Substitutions in a minibinder against a bacterial nucleotidyltransferase family protein

The target was a nucleotidyltransferase family protein from Apilactobacillus timberlakei.

Target sequence: MSAGTIRNTIWQALEGQKQSIMSDVDIVYYDKKSAKEEENKIEKELYKIDSNYKWQVKNEYYMNKYNFIDQPKFSSLYDAISHFVETPTCVGAYLDKYDNIQLIAPYGIKDLMNLNCMPIPLFIKDNNKLYVYKERMLKKKWKNMFPNLTIYLD

Starting binder sequence: MKITKEEAIKLAKKYKNYQIIDDYVIIKIRKKGKVFQVIIDPNPKKTLKEVEELLKKGENVIIL

Co-folded model of the target and the binder:
Amino acid sequence: MSAGTIRNTIWQALEGQKQSIMSDVDIVYYDKKSAKEEENKIEKELYKIDSNYKWQVKNEYYMNKYNFIDQPKFSSLYDAISHFVETPTCVGAYLDKYDNIQLIAPYGIKDLMNLNCMPIPLFIKDNNKLYVYKERMLKKKWKNMFPNLTIYLD
Amino acid sequence: MKITKEEAIKLAKKYKNYQIIDDYVIIKIRKKGKVFQVIIDPNPKKTLKEVEELLKKGENVIIL
């Protein structure tokens, strides 16, 4: 579980709202040895386990060009998560080999926990990348859902 | 008296599944196949006793 799912649940709790899954449940993994089509098989297995969620499964090895055509291959799941658009979305949770839940947070959780939305540093330094972030913020309209959220545009 | 950072860490070690990120103490609890999280703010508003009570309830994400 990663990205928007974790972000939204924490923001719901901070706003004192009923915690619910509002959108896709995002599952991300990183496996350069697996074909992209394995995403679909994993998604089908998740629907068999629980059909009440809208599962979205992505192998991040194949996702480097999603926002920009010149983005190199990610080196790891951590690297891929660090390239999501805004800092509060750069989070993930996994089960380690001891069956403990571990959080991945390349930029920490301070922005997330304080209802601050900021573009990642890579997007700030390039007007084309910053434009992608700004268009995303206009489309998402998160202030409507989370009234105490502060969205930084630069 | 609000819970101290030392008290939060000591409490987290009793649960064994915890993480510290940006001075937030995150206690992760698995009960009956469900996962619950208690996140203790570095400037908490709860006492040690209140945090202990919430950990026993096993509710969704709780931010303190």

All structures and binding changes described here were predicted by computation, and none was observed experimentally.

The first candidate changed Asp22 to Phe and Asn60 to Glu, both in binder loops. Predicted affinity fell sharply, and no reliable pose emerged. Asp22 had hydrogen-bonded to the backbone of target Ile109 and Lys110, whereas Asn60 only grazed target Gln19. A phenyl ring cannot replace a carboxylate as a hydrogen-bond acceptor, making position 22 the likelier cause. The starting design remained the running best.

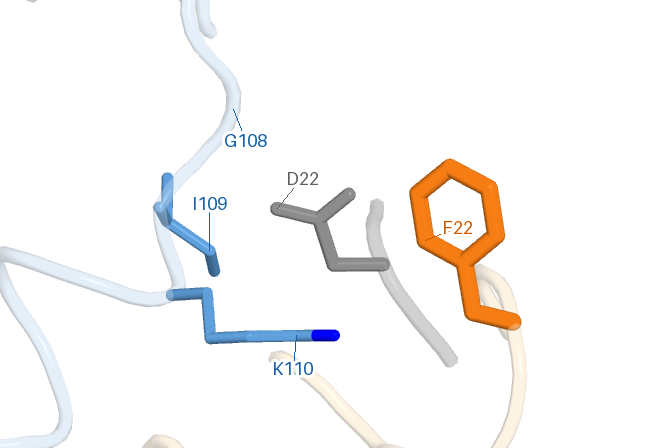
Asp22 to Phe overlaid on the earlier pose near target Gly108, Ile109 and Lys110, with the old side chain gray, the new one orange and target residues blue. Throughout, dashed lines are the polar contacts of just the one model drawn; a bond that most other predictions lack is treated as absent in the text.

Changing Ile21 to Trp in the binder's first strand and Arg30 to Lys in a loop was predicted to impair binding severely. Ile21 had nestled against target Leu103, Gly108 and Ile109, and Arg30 had hydrogen-bonded to the backbone of target Asp99. The candidate could not be placed with confidence, perhaps because an indole was too bulky for the isoleucine's niche.

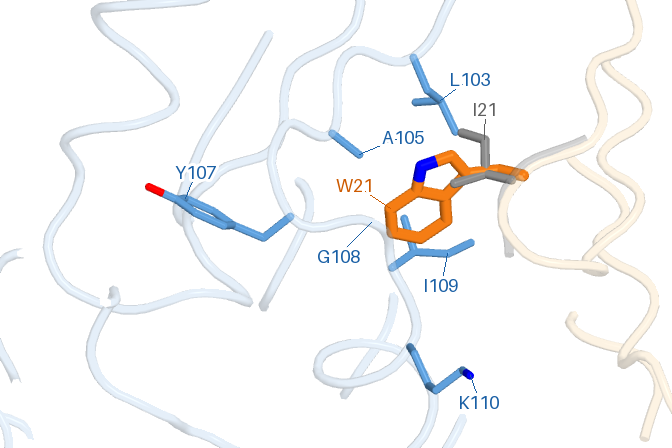
Ile21 to Trp overlaid on the earlier pose near target Leu103, Gly108 and Ile109.

Ile26 to Phe, in the second strand, together with Arg30 to Gln, ranked worse. Ile26 had rested on target Leu103. A rigid ring may have fitted poorly there, or the shorter glutamine may have missed target Asp99, but the pose was too uncertain to say.

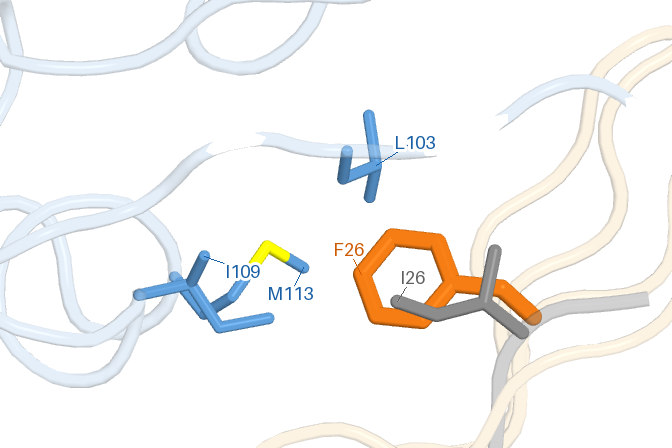
Ile26 to Phe with target Leu103, Ile109 and Met113.

The loop substitutions Phe36 to Pro and Leu64 to Asn were favored by the calculation. Neither original residue had touched the target steadily, and Asn64 did not either, but Pro36 met target Leu95. The pose shifted: binder Ile26 gained target Ile109, and Arg30 lay against target Leu95 and formed a salt bridge with Asp99. Binder Ile21 lost target Leu103, and Ile39 lost target Met113. Proline may have stiffened the loop usefully, though the two substitutions were not separated. This candidate became the running best.

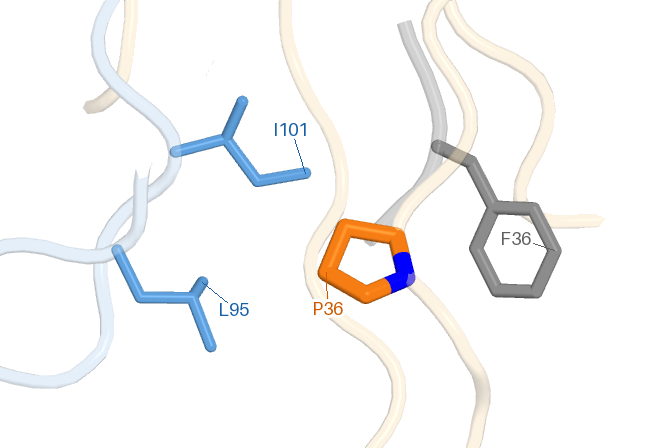
Phe36 to Pro near target Leu95 and Ile101, with the old binder overlaid on the new pose.

With Asn17 to Lys and Ile21 to Glu, both in the first strand, predicted affinity dropped steeply. Asn17 had lain against target Asn100, and Ile21 against target Gly108 and Ile109. No dependable pose remained. Burying a carboxylate against a nonpolar surface is costly and may explain the loss, although the lysine could have contributed.

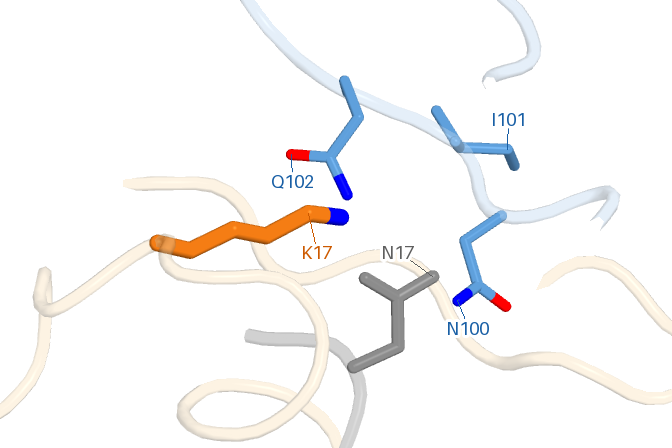
Asn17 to Lys overlaid on the earlier pose near target Asn100, Ile101 and Gln102.

The candidate carrying Ile21 to Leu and Arg30 to Lys ranked worse than the running best. Leu21 kept target Ile109 but lost Gly108. Lys30 still touched target Asp99, but without the arginine's salt bridge or its contacts with Leu95 and Ile101. Both substitutions preserved chemical class, which suggests that side-chain shape mattered at one or both positions.

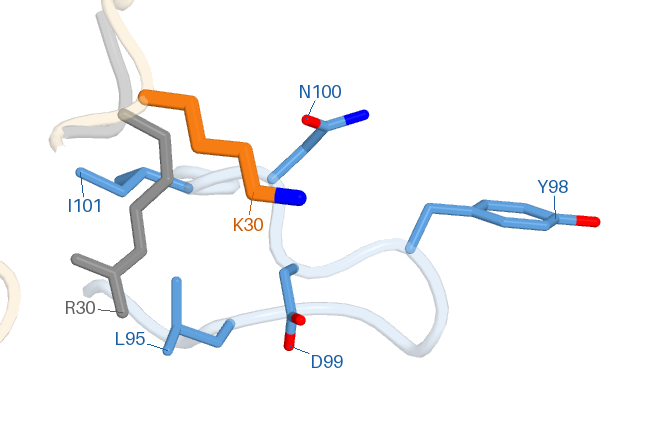
Arg30 to Lys with target Leu95, Asp99 and Ile101.

Arg30 to Gln, paired with Pro42 to Lys in another loop, was disfavored by the calculation. Glutamine lacked the charge for a salt bridge with target Asp99, while lysine introduced a charge where proline had touched the nonpolar target residues Ala13, Leu14 and Met113. Either could account for the result, and the modelled pose was unreliable.

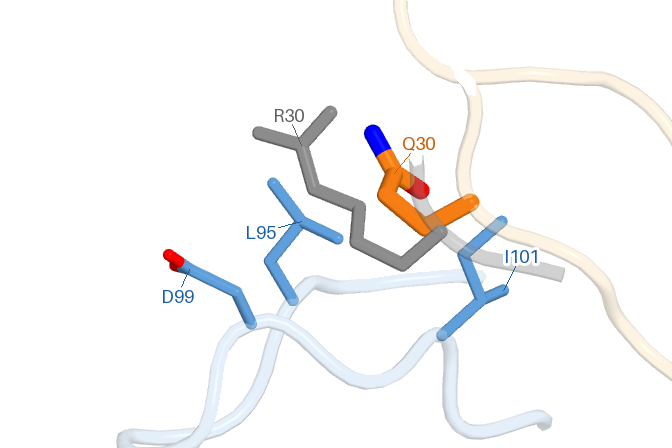
Arg30 to Gln with target Leu95, Asp99 and Ile101.

Two first-strand substitutions, Gln19 to Val and Ile21 to Met, were predicted to impair binding greatly. Binder Gln19 had both leaned on target Leu103 and hydrogen-bonded to its backbone. Valine has no polar side-chain group, and flexible methionine may have fitted target Gly108 and Ile109 less snugly than isoleucine. No credible pose was found.

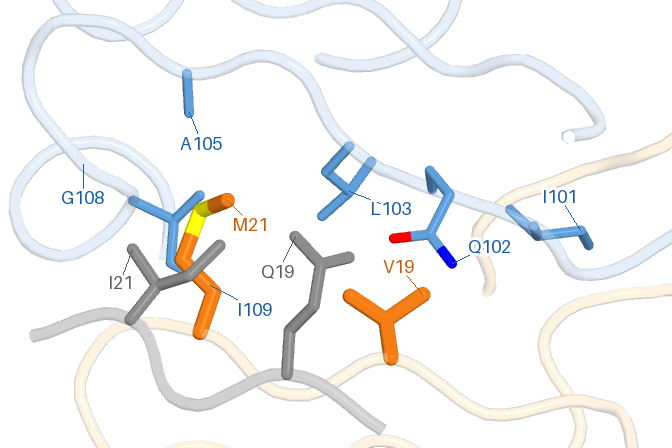
Gln19 to Val and Ile21 to Met with target Leu103, Gly108 and Ile109.

Changing Gln19 to Arg and Ile26 to Tyr gave a candidate that ranked far worse. Both original residues had touched target Leu103, and Ile26 had also reached target Ile109. The larger replacements may have crowded this shared surface, though the lack of a trustworthy pose left that unconfirmed.

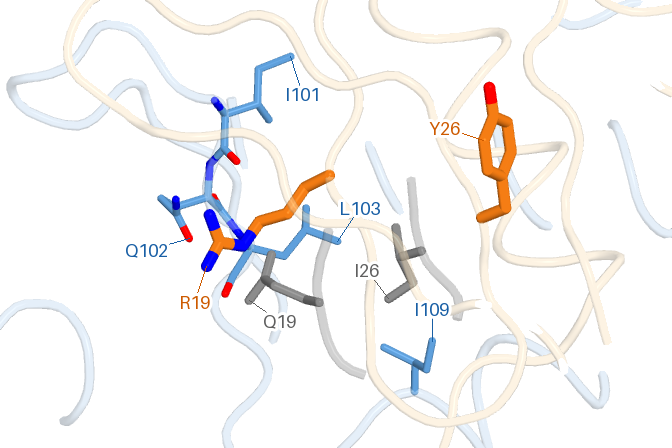
Gln19 to Arg and Ile26 to Tyr overlaid on the earlier pose near target Leu103 and Ile109.

Tyr24 to Leu, in the second strand, combined with Arg30 to Thr, caused a large fall in predicted affinity. The tyrosine had covered target Ile109 and Met113, and leucine offered less surface for that job. Threonine, short and neutral, could not reproduce the salt bridge to target Asp99. The binder's placement became uncertain.

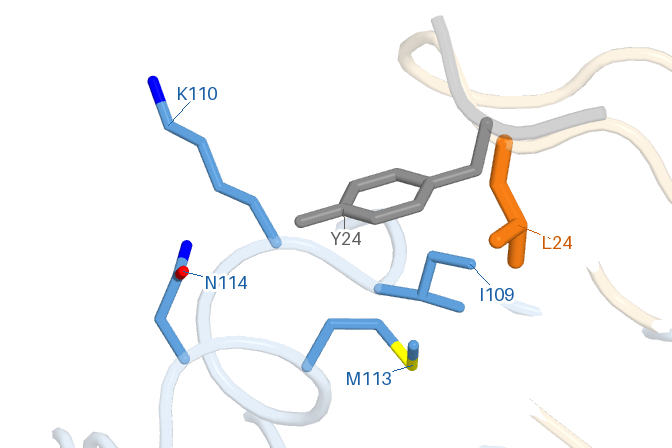
Tyr24 to Leu overlaid on the earlier pose near target Ile109 and Met113.

Lys28 to Phe in the second strand and Gln37 to Ile in the third were predicted to improve binding. Phe28 stayed against target Ile101 but gave up the lysine's backbone hydrogen bond there and its contact with Leu103. Binder Asn17 gained a hydrogen bond to the target Ile101 backbone, while Ile26 lost target Leu103. Where Gln37 had made no steady contact, Ile37 met target Met1, Ile21, Val25, Tyr53 and Trp55. Added hydrophobic burial plausibly outweighed the losses, and the pair was carried forward in the running best.

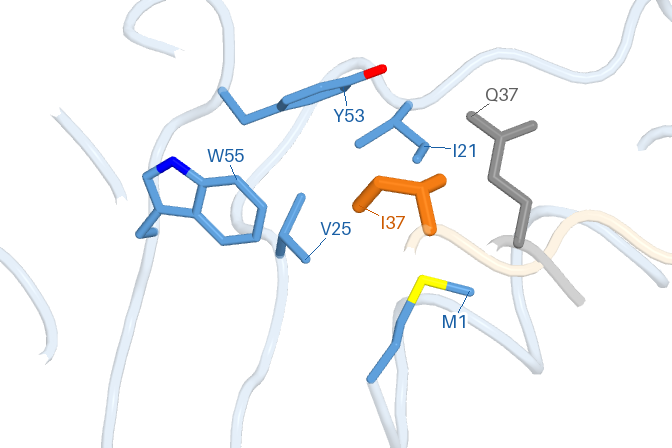
Gln37 to Ile near target Met1, Ile21, Val25, Tyr53 and Trp55, with the old binder overlaid on the new pose.

The combination of Asn17 to Gln and Tyr24 to Leu was strongly disfavored by the calculation, and yielded no convincing pose. An extra methylene may have disturbed the fit of Asn17 against target Asn100 and Ile101. Leu24 had now appeared in two heavily penalized candidates, suggesting a need for the ring over target Ile109 and Met113, although it was never tested alone.

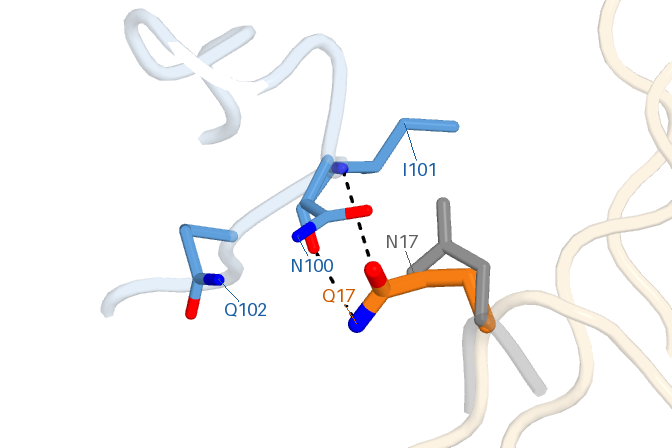
Asn17 to Gln with target Asn100, Ile101 and Gln102.

When Leu54 was changed to Met in the second helix and Ile62 to Val in a loop, predicted affinity rose. Position 54 made no steady target contact in either form. Ile62 had touched target Ile109 and Met113, whereas in a shifted pose Val62 met Ala13, Leu14 and Met113. Binder Ile39, in the third strand, gained target Ile10 and Met113. Arg30 lost its packing against target Leu95 and Asp99 but kept the salt bridge, and Val35 left target Trp55. The smaller valine may have let the binder settle against the target's helices, though an indirect role for Met54 remained possible. This became the running best.

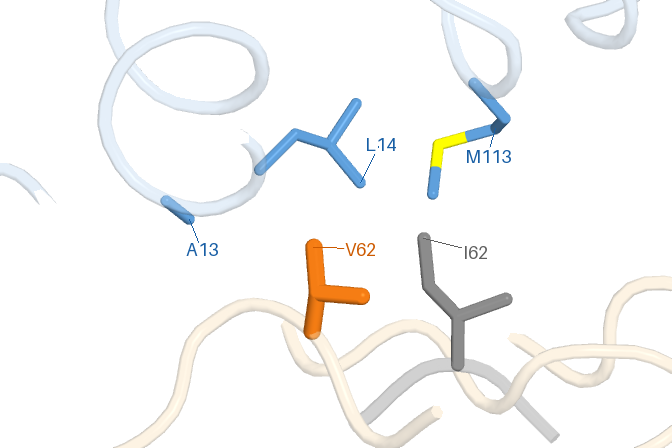
Ile62 to Val near target Ala13, Leu14 and Met113, with the old binder overlaid on the new pose.

The loop substitutions Lys16 to Gly and Val61 to Ile ranked worse. Neither residue at position 16 engaged the target steadily. Val61 had rested on target Ala13 and Gln19, but Ile61 merely brushed Ala13, so a larger side chain apparently gave a poorer fit.

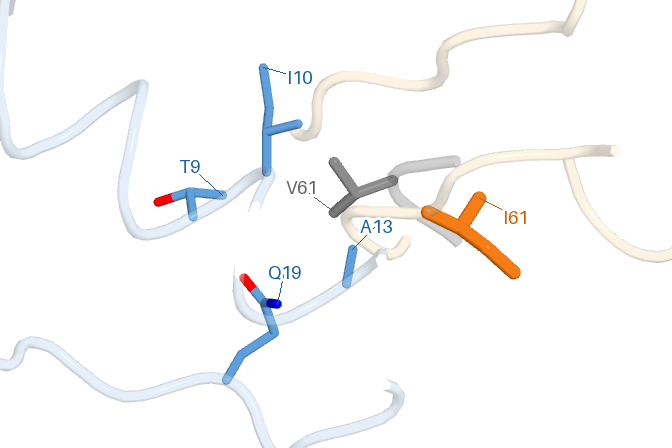
Val61 to Ile with target Thr9, Ile10, Ala13 and Gln19.

Lys16 to Gly with Pro44 to Ser left predicted affinity essentially unchanged, and the running best was retained. Neither loop position had a steady target contact before or after. The apparent tolerance of Gly16 pointed to Ile61 as the likelier liability in the preceding candidate.

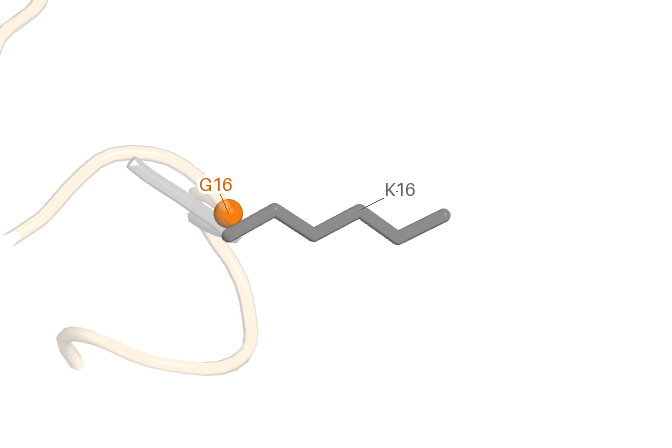
Lys16 to Gly, with no target residue close enough to be drawn.

Gln19 to Pro, with Val35 to Asn in a loop, was predicted to impair binding markedly and left no well-defined pose. Proline lacks a backbone NH and suits strands poorly, so it may have disrupted the hydrogen bond to target Leu103. Asparagine also replaced a nonpolar side chain that had rested on target Thr9.

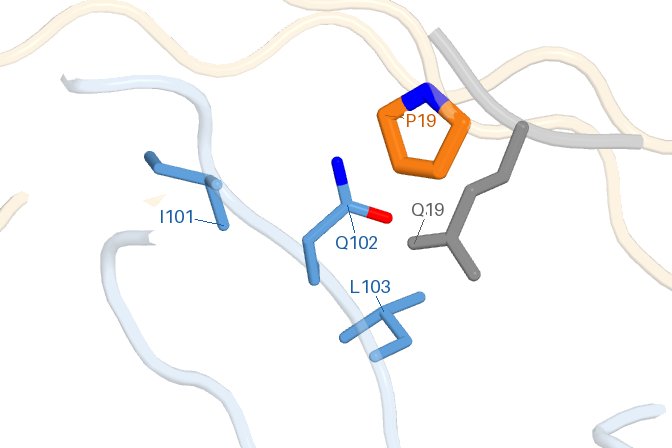
Gln19 to Pro with target Ile101, Gln102 and Leu103.

The best design overall carried Lys28 to Phe, Phe36 to Pro, Gln37 to Ile, Leu54 to Met, Ile62 to Val and Leu64 to Asn. It ranked far better than the starting design, and its interface was predicted with confidence.

Final binder sequence: MKITKEEAIKLAKKYKNYQIIDDYVIIFIRKKGKVPIVIIDPNPKKTLKEVEEMLKKGENVVIN

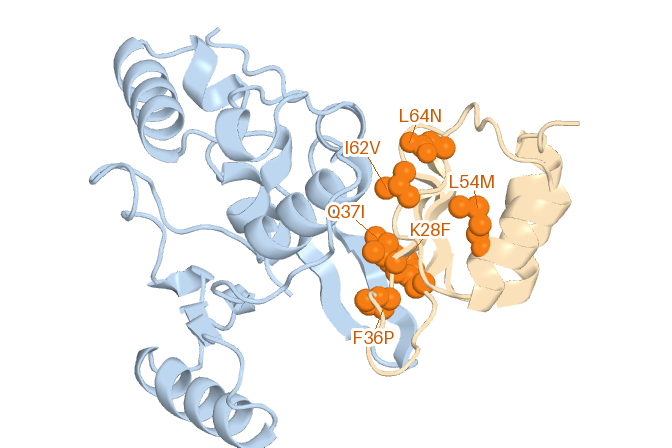
The final complex, with the target pale blue, the binder pale orange and side chains that differ from the start as orange spheres.

Against this target, the predictions favor a binder that combines hydrogen bonds to exposed backbone with closely fitted nonpolar contacts. Binder Asn17 bonded to target Ile101, Gln19 to Leu103, and Asp22 to Ile109 and Lys110, while Arg30 supplied the salt bridge to target Asp99. Around these anchors, the calculation favored branched aliphatic residues at binder positions 21 and 26 and an aromatic ring at 24, all against target Ile109, with Phe28 and Pro36 on target Ile101. Compact nonpolar residues, binder Val35, Ile39, Val61 and Val62, covered the helical surface formed by target Thr9, Ile10, Ala13, Leu14 and Met113. Ile37 was retained, but its contacts did not persist in the final pose.

The predictions argue against replacing the polar anchors, placing charge on the nonpolar patches, shrinking Tyr24, or adding bulk at binder positions 21, 26 and 61. Because the substitutions came in pairs, these preferences remain inferences, best supported at positions 19, 21 and 30, where several different replacements all accompanied lower predicted affinity.